# Mutating a nanobody against Mycobacterium tuberculosis GlbN

The surface this nanobody covers on GlbN, the group 1 truncated hemoglobin of Mycobacterium tuberculosis, is mostly helical. Small hydrophobic side chains lie among charged ones, and one helix ends in a loop with exposed backbone. All structures and binding effects here are computed, and none is measured experimentally.

Target sequence: MGLLSRLRKREPISIYDKIGGHEAIEVVVEDFYVRVLADDQLSAFFSGTNMSRLKGKQVEFFAAALGGPEPYTGAPMKQVHQGRGITMHHFSLVAGHLADALTAAGVPSETITEILGVIAPLAVDVTSGESTTAPV

Starting nanobody: EVQLVESGGGLVQAGGSLRLSCAASGFTYDGAATYWYRQAPGKQRVVVASITYGGSAVYSNSVKGRFTISRDNAKNTVYLQMNSLKPEDTAVYYCARFDYVDGRAKLHWGQGTQVTVSS

Backbone model:
């Protein structure tokens, strides 16, 4: 083993690499959308959507967000979600389905926490102009 | 050697039933779900159902109510019971499962089993 092999042991491994790269993200995104479309509180948001195209863009997005080499070529998250009436409640359901898809794939709980930490800041962009009012 | 082996495919009339099996061997990690995918001619591979080690099942809308996924942990085998089959269910069916070695995931696929539904 040469010097390069020793140097690689010092480099941090991305979340993308830890969970199995692009192919793993494809499986998780597929499972995620099966769960989302089965949720009656969420499924109406996807009426009329080209799901194959959406899944492709989500794979690109997650791959880039988790430290993968692929560029994200889709529109900004705020622009894609703006005006759809997505609330923090809806975002929480989505995050739960993502966590469940990652758990099903066997991703360790600490890695799931990291992934949700990367995704959580998107709540602002996804729910833009929509908020849950505190109970009276 | 890690292996997934599908069986139970065949030719069936519309409205008929088939039961697919996915036998797993050589996995070091048991905690991952098993997924059933299908690939119709000229189409991308898509998921139809999954089941966790604990037995929690999820179905795509296209098969919900017609297909049932189940597992026998003693045989390390996952089943897909396919009822009320339609010509659009014609595809090669694959099972898939993650294994984890040294903190890294690796996705394994079976070789596939053909299901053909005639009108």
């Amino acid at each position: 083993m040469g010097l390069l092999s020793r140097l690689r042991k010092r480099e941090p491994i991305s979340i993308y690499d830890k969970i199995g790269g692009h192919e793993a993200i494809e499986v998780v995104v597929e499972d995620f959308y099966v769960r989302v479309l089965a949720d009656d509180q969420l499924s109406a948001f996807f009426s009329g959507t080209n799901m194959s195209r959406l899944k492709g863009k989500q794979v690109e997005f997650f791959a880039a967000a988790l430290g993968g080499p692929e560029p994200y070529t889709g529109a900004p998250m705020k622009q894609v979600h703006q005006g759809r009436g997505i609330t923090m409640h809806h975002f929480s359901l989505v995050a739960g389905h993502l966590a469940d898809a990652l758990t099903a794939a066997g991703v360790p709980s600490e890695t799931i926490t990291e992934i949700l930490g990367v995704i959580a800041p998107l709540a602002v962009d996804v729910t833009s102009g929509e908020s849950t009012t505190a109970p009276v | 050697e890690v292996q997934l082996v599908e069986s139970g495919g065949g030719l069936v009339q519309a409205g008929g039933s088939l039961r697919l099996s996915c036998a797993a061997s050589g996995f070091t990690y048991d905690g991952a779900a098993t997924y059933w995918y299908r690939q119709a001619p000229g189409k991308q591979r898509v998921v139809v159902a999954s089941i966790t080690y604990g037995g929690s099942a999820v179905y795509s809308n296209s098969v919900k109510g017609r297909f049932t996924i189940s597992r026998d942990n003693a045989k390390n085998t996952v089943y897909l019971q396919m009822n009320s089959l339609k010509p659009e269910d014609t595809a090669v069916y694959y099972c898939a499962r993650f294994d984890y070695v040294d903190g890294r995931a690796k996705l394994h696929w079976g070789q596939g089993t053909q299901v053909t539904v005639s009108s």

Numbering is sequential along each chain and follows no antibody scheme.

In the starting model, binder A33 in CDR1 makes a backbone hydrogen bond with target A104, and binder Y35 rests on target V27 and D31. CDR2 covers target V34, R35 and A104. In CDR3, binder F98 sits against target A24, V27 and A105, while framework residues reach target E23 and E30. Each step mutates the parent sequence, meaning the best design so far, and is compared with it.

## Step 1: A32L and L107F

With A32L and L107F, the binder is predicted to bind much less readily. In the parent sequence, binder A32 grazes target A104, A105 and G106, and binder L107 lies against target E23 and V27. The mutant has no reliable pose. Both replacements are larger, so crowding is plausible, but this step cannot separate their effects.

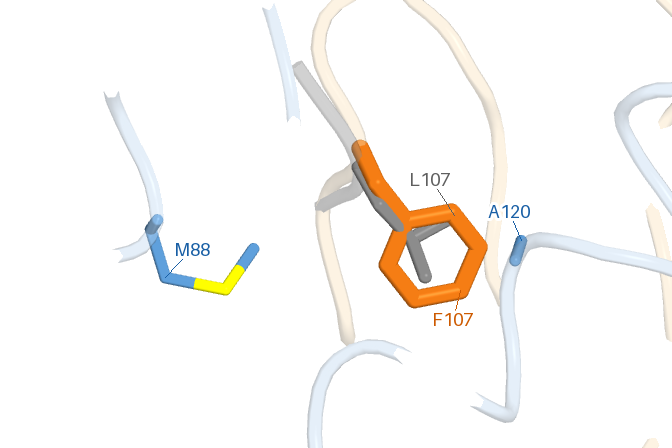
L107F near target M88 and A120, with the old binder laid onto the new pose, the old side chain gray, the new one orange and target residues blue. Only one of the repeated predictions is pictured each time, with dashes for its possible hydrogen bonds; some don't hold up in repeat predictions, and the text doesn't count them.

## Step 2: V58E

Modelling places V58E about level with the parent sequence. The CDR2 valine touches target V34 and R35. Glutamate gives up V34 but forms a salt bridge with R35, and binder W109 gains packing against target E23. The charge pair may simply offset the lost hydrophobic contact. Valine stays.

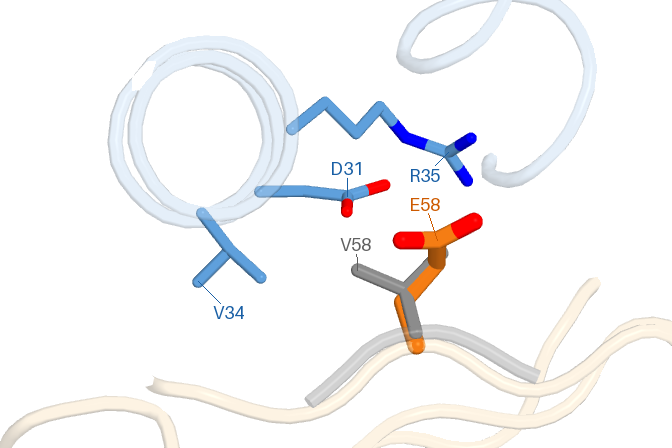
V58E with target D31, V34 and R35.

## Step 3: A32T and Y100I

Following A32T and Y100I, the complex shows impaired predicted binding. Threonine settles against target A105, and isoleucine touches target G106 as the CDR3 tyrosine does. Binder R104 gains a hydrogen bond to the backbone of target D17, while binder T52 loses target A104. These contacts do not clearly explain the decline, and neither mutation is kept.

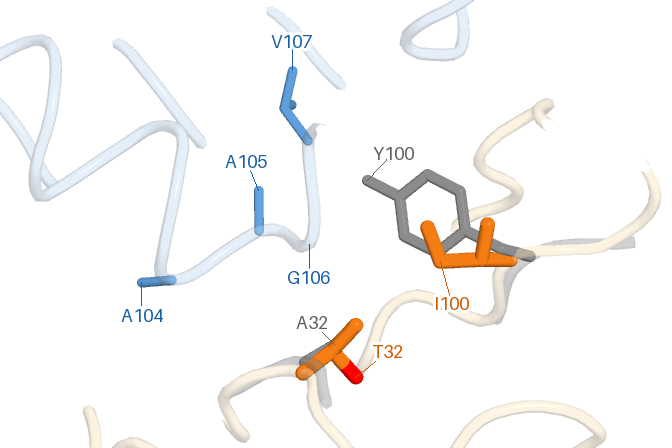
Y100I and A32T with target A104, A105, G106 and V107.

## Step 4: R104K and A105K

Computed binding after R104K and A105K in CDR3 is reduced. Binder R104 brushes target I13, D17 and K18, whereas K104 finds no steady partner. Binder K105 keeps the alanine's contact with target I19 and bonds to the backbone of target A105 and G106, but the backbone pairing with target K18 disappears.

Elsewhere, binder Y29 bonds to target G106, binder V47 and S60 replace V58 on target V34, and binder T52 leaves target A104. This suggests a shift to a less favorable fit, and the pair is dropped.

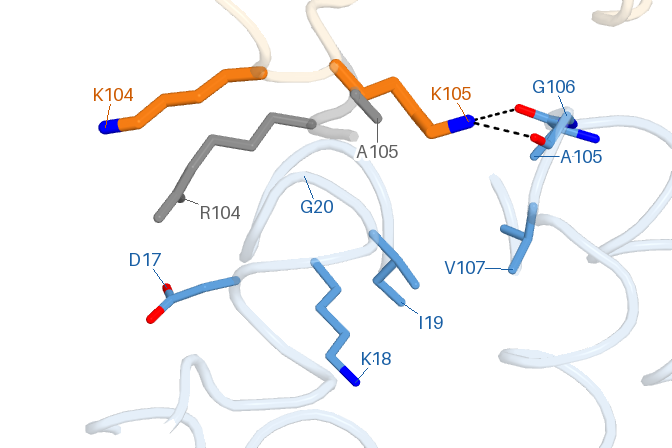
A105K and R104K with target D17 to G20 and A105 to V107.

## Step 5: L107F

Modelling L107F alone suggests far poorer binding. Leucine fits against target E23 and V27, but with phenylalanine the binder cannot be placed with confidence. The rigid ring probably needs more room than this helix face offers. This mutation is enough to cause a loss like that in step 1, which leaves the effect of A32L unknown.

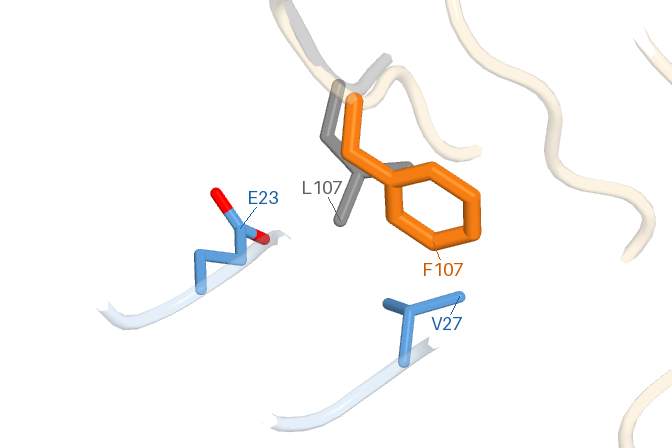
L107F with target E23 and V27.

## Step 6: A32H and Y100I

Together, A32H and Y100I make for a much worse predicted binder. The original residues both sit by target G106 at the helix end, and the mutant gives no dependable pose to compare. Histidine may be too bulky there, or the missing tyrosine ring may matter. The starting design remains the parent sequence.

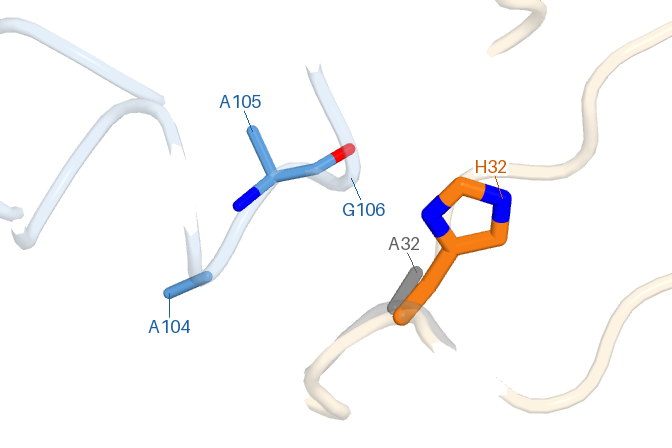
A32H with target A104, A105 and G106.

## Step 7: A32S

With A32S, the binder is expected to bind more readily. Serine, like alanine, only skims target A104, A105 and G106, but nearby binder Y29 gains a hydrogen bond to the backbone of target G106. A small polar residue may help CDR1 settle beside the exposed backbone without crowding it. A32S is carried forward.

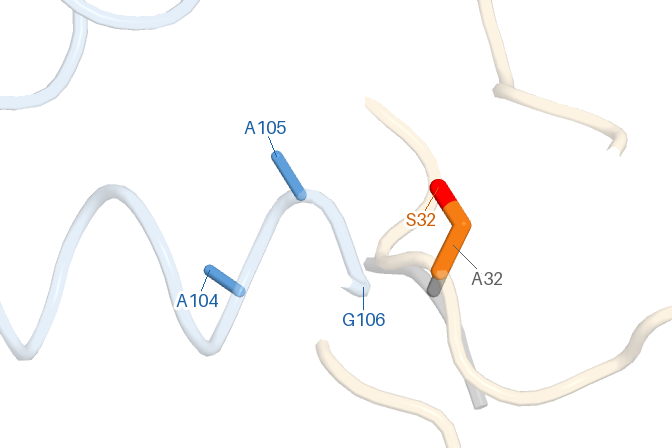
A32S with target A104, A105 and G106.

## Step 8: Y100I

The prediction for Y100I alone falls far below the parent sequence. In that parent, the tyrosine lies on target G106 and hydrogen-bonds to the backbone of target A105. Isoleucine yields no trustworthy pose. Its branched side chain has neither a flat face nor a hydrogen-bond donor, both of which probably suit this stretch of backbone.

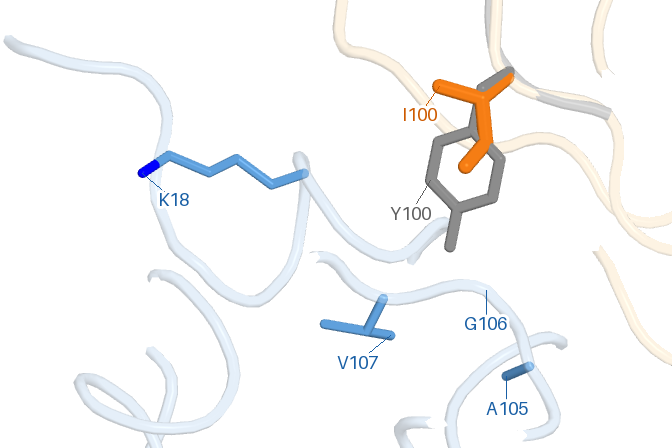
Y100I with target K18, A105, G106 and V107.

## Step 9: R104V and A105G

Following R104V and A105G, the modelled complex shows improved binding. Binder R104 leans on target I13 in the parent sequence, while valine only brushes target I13, D17 and K18. Glycine loses the alanine's contact with target I19 but keeps the backbone bond to target K18.

Lighter contact does not itself explain a gain. Glycine might let CDR3 make that bond with less strain, but neither mutation is isolated here. Both are carried forward.

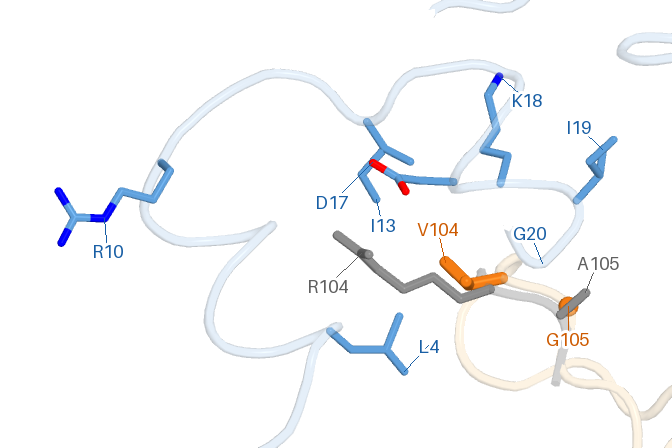
R104V and A105G with target residues including I13, D17, K18 and I19.

## Step 10: G31D

Predicted binding after G31D is essentially unchanged. The glycine lies at the edge of the interface near target T103 and G106, and aspartate adds only a glancing contact with target A104. Binder Y100 gains packing against target V107 and P108, and binder W109 against target E23, without evident benefit. Glycine stays.

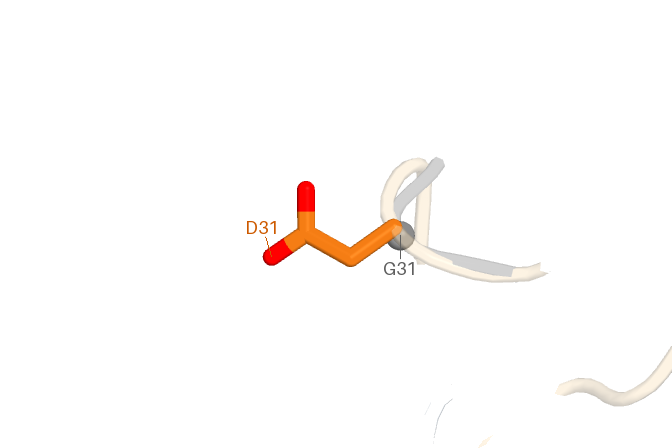
G31D, with no target residue close enough to be drawn.

## Step 11: S32A and G105A

Modelling the reversions S32A and G105A suggests much poorer binding. Binder A32 grazes the same residues as serine, and binder A105 keeps the bond to target K18 while regaining target I19. Binder Y37, R45 and Y100 add contacts with target V27, E23 and A105, respectively.

However, binder Y29 loses both its hydrogen bond and its packing with target G106, which may contribute. Of the retained mutations only R104V is left, so it apparently cannot sustain the gains alone. The reversions are discarded.

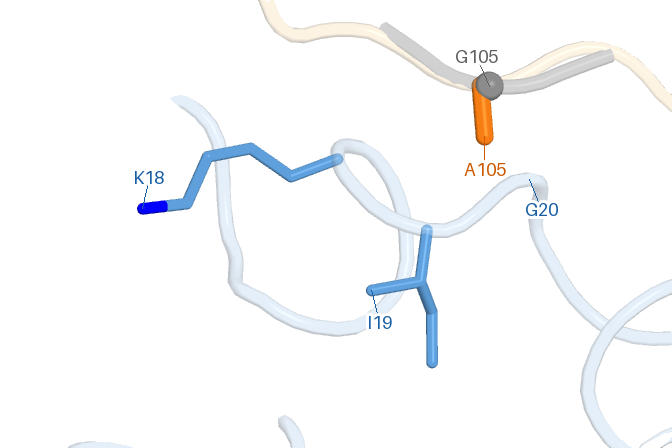
G105A with target K18, I19 and G20.

## Step 12: A33W

A33W makes for a far worse binder in the prediction. Tryptophan preserves the alanine's backbone bond and packing with target A104. Binder Y35 also reaches that residue, and binder V46 meets target E30. Yet binder V58 loses target V34, and binder Y100 loses its bond to target A105. The large ring may tilt the binder away from those contacts, and alanine is retained.

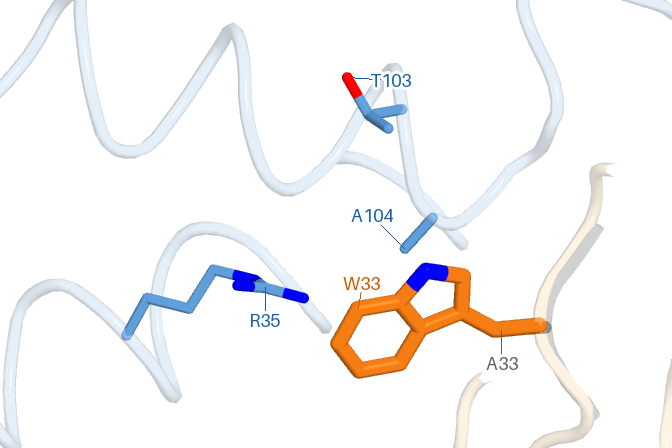
A33W with target R35, T103 and A104.

## Step 13: Y35L

Carrying Y35L, the binder is predicted to bind much less readily. The tyrosine lies across target V27 and D31 and, in the parent sequence, hydrogen-bonds to the backbone of target A105. No convincing pose emerges with leucine, which is shorter and lacks the hydroxyl. Hydrophobic character alone seems insufficient here.

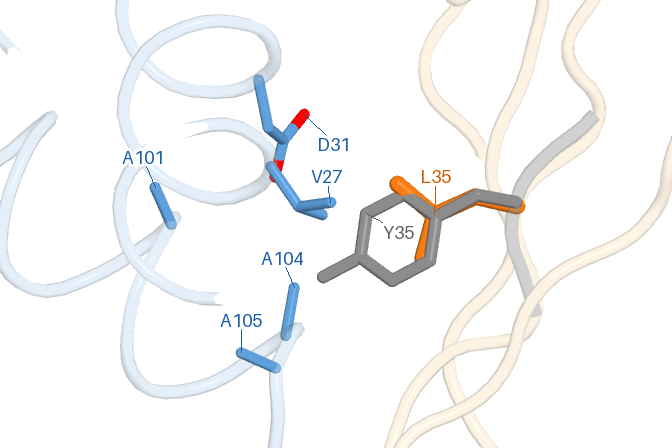
Y35L with target V27, D31, A101, A104 and A105.

## Step 14: Y100W

Computation places Y100W above the parent sequence. Tyrosine touches target G106 and bonds to the backbone of target A105 and V107. Tryptophan keeps a bond to A105 and spreads over target I19, A105, G106, V107 and P108.

Binder S32 now bonds to the backbone of target A105 and binder Y37 meets target V27, although binder Y29 loses target G106. The broader indole probably covers this patch better while still offering a hydrogen-bond donor. Y100W is carried forward.

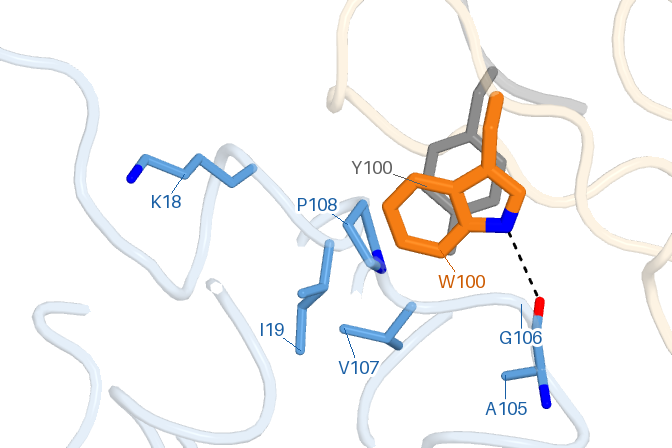
Y100W with target K18, I19 and A105 to P108.

## Step 15: Y35K

Computed binding after Y35K is sharply reduced. Tyrosine links target V27, D31 and the A105 backbone, whereas the lysine mutant has no reliable placement. Lysine could in principle pair with target D31, but this result and Y35L both suggest that the site needs the ring, its hydroxyl or both.

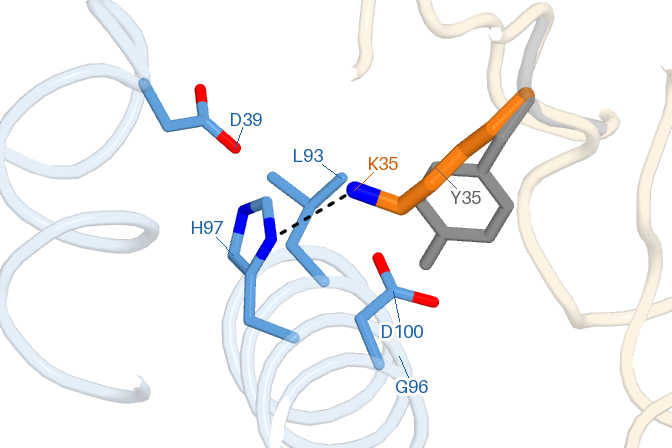
Y35K near target D39, L93, G96, H97 and D100, with the old binder laid onto the new pose.

## Step 16: W100I

Modelling W100I suggests far poorer binding. The tryptophan's broad coverage and hydrogen bond give way to faint contact with target A105 and G106. Binder S32, Y37 and T52 also lose their interactions with target A105, V27 and A104, respectively, while binder V104 picks up target L3. As in step 8, a branched aliphatic side chain seems a poor substitute for the ring. Tryptophan stays.

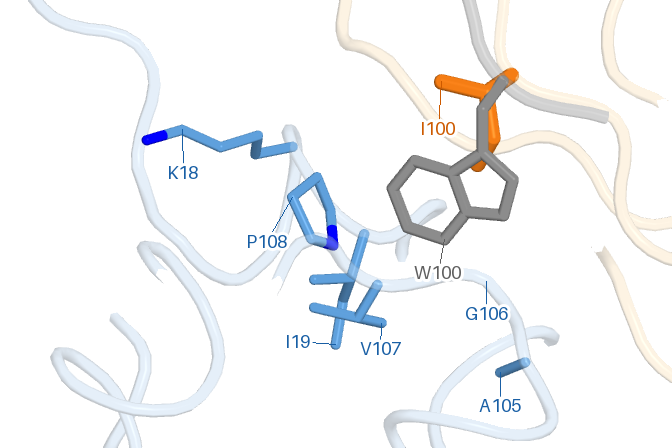
W100I with target K18, I19 and A105 to P108.

## The resulting design

The best design comes from step 14 and carries A32S, Y100W, R104V and A105G. It is predicted to bind far better than the start, and its interface is modelled with confidence.

Final sequence: EVQLVESGGGLVQAGGSLRLSCAASGFTYDGSATYWYRQAPGKQRVVVASITYGGSAVYSNSVKGRFTISRDNAKNTVYLQMNSLKPEDTAVYYCARFDWVDGVGKLHWGQGTQVTVSS

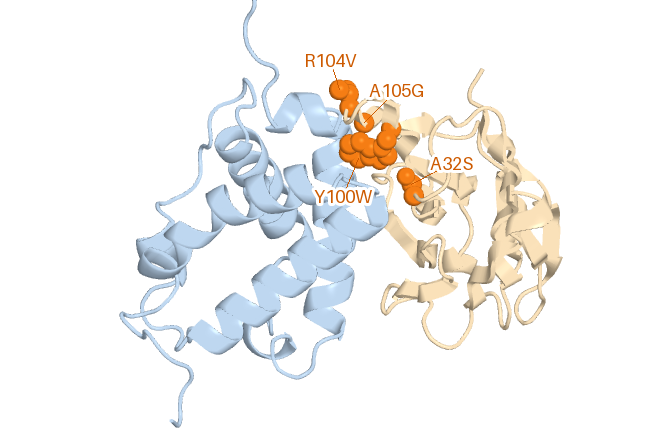
The whole final complex, with the target pale blue, the binder pale orange and side chains that differ from the start as orange spheres.

## What GlbN wants from a binder

The predictions favor aromatic side chains that can also donate a hydrogen bond. Binder Y35 covers target V27 and D31, binder W100 covers target I19 and the loop through P108, and both bond to the backbone of target A105.

They also favor small residues where the backbones approach: serine at binder position 32, alanine at 33 against target A104, and glycine at 105 against target K18, introduced together with valine at 104. Binder F98, L107, W109 and Y37 surround target V27, and binder R45 pairs with target E23, though of these only L107 is tested.

The modelled results argue against bulky rings at binder positions 33 and 107, leucine or lysine at 35, and isoleucine at 100. Residues larger than serine at 32 and lysines at 104 and 105 are suspect, but appear only in double mutants. Adding an acidic side chain at 31 or 58 brings no predicted gain.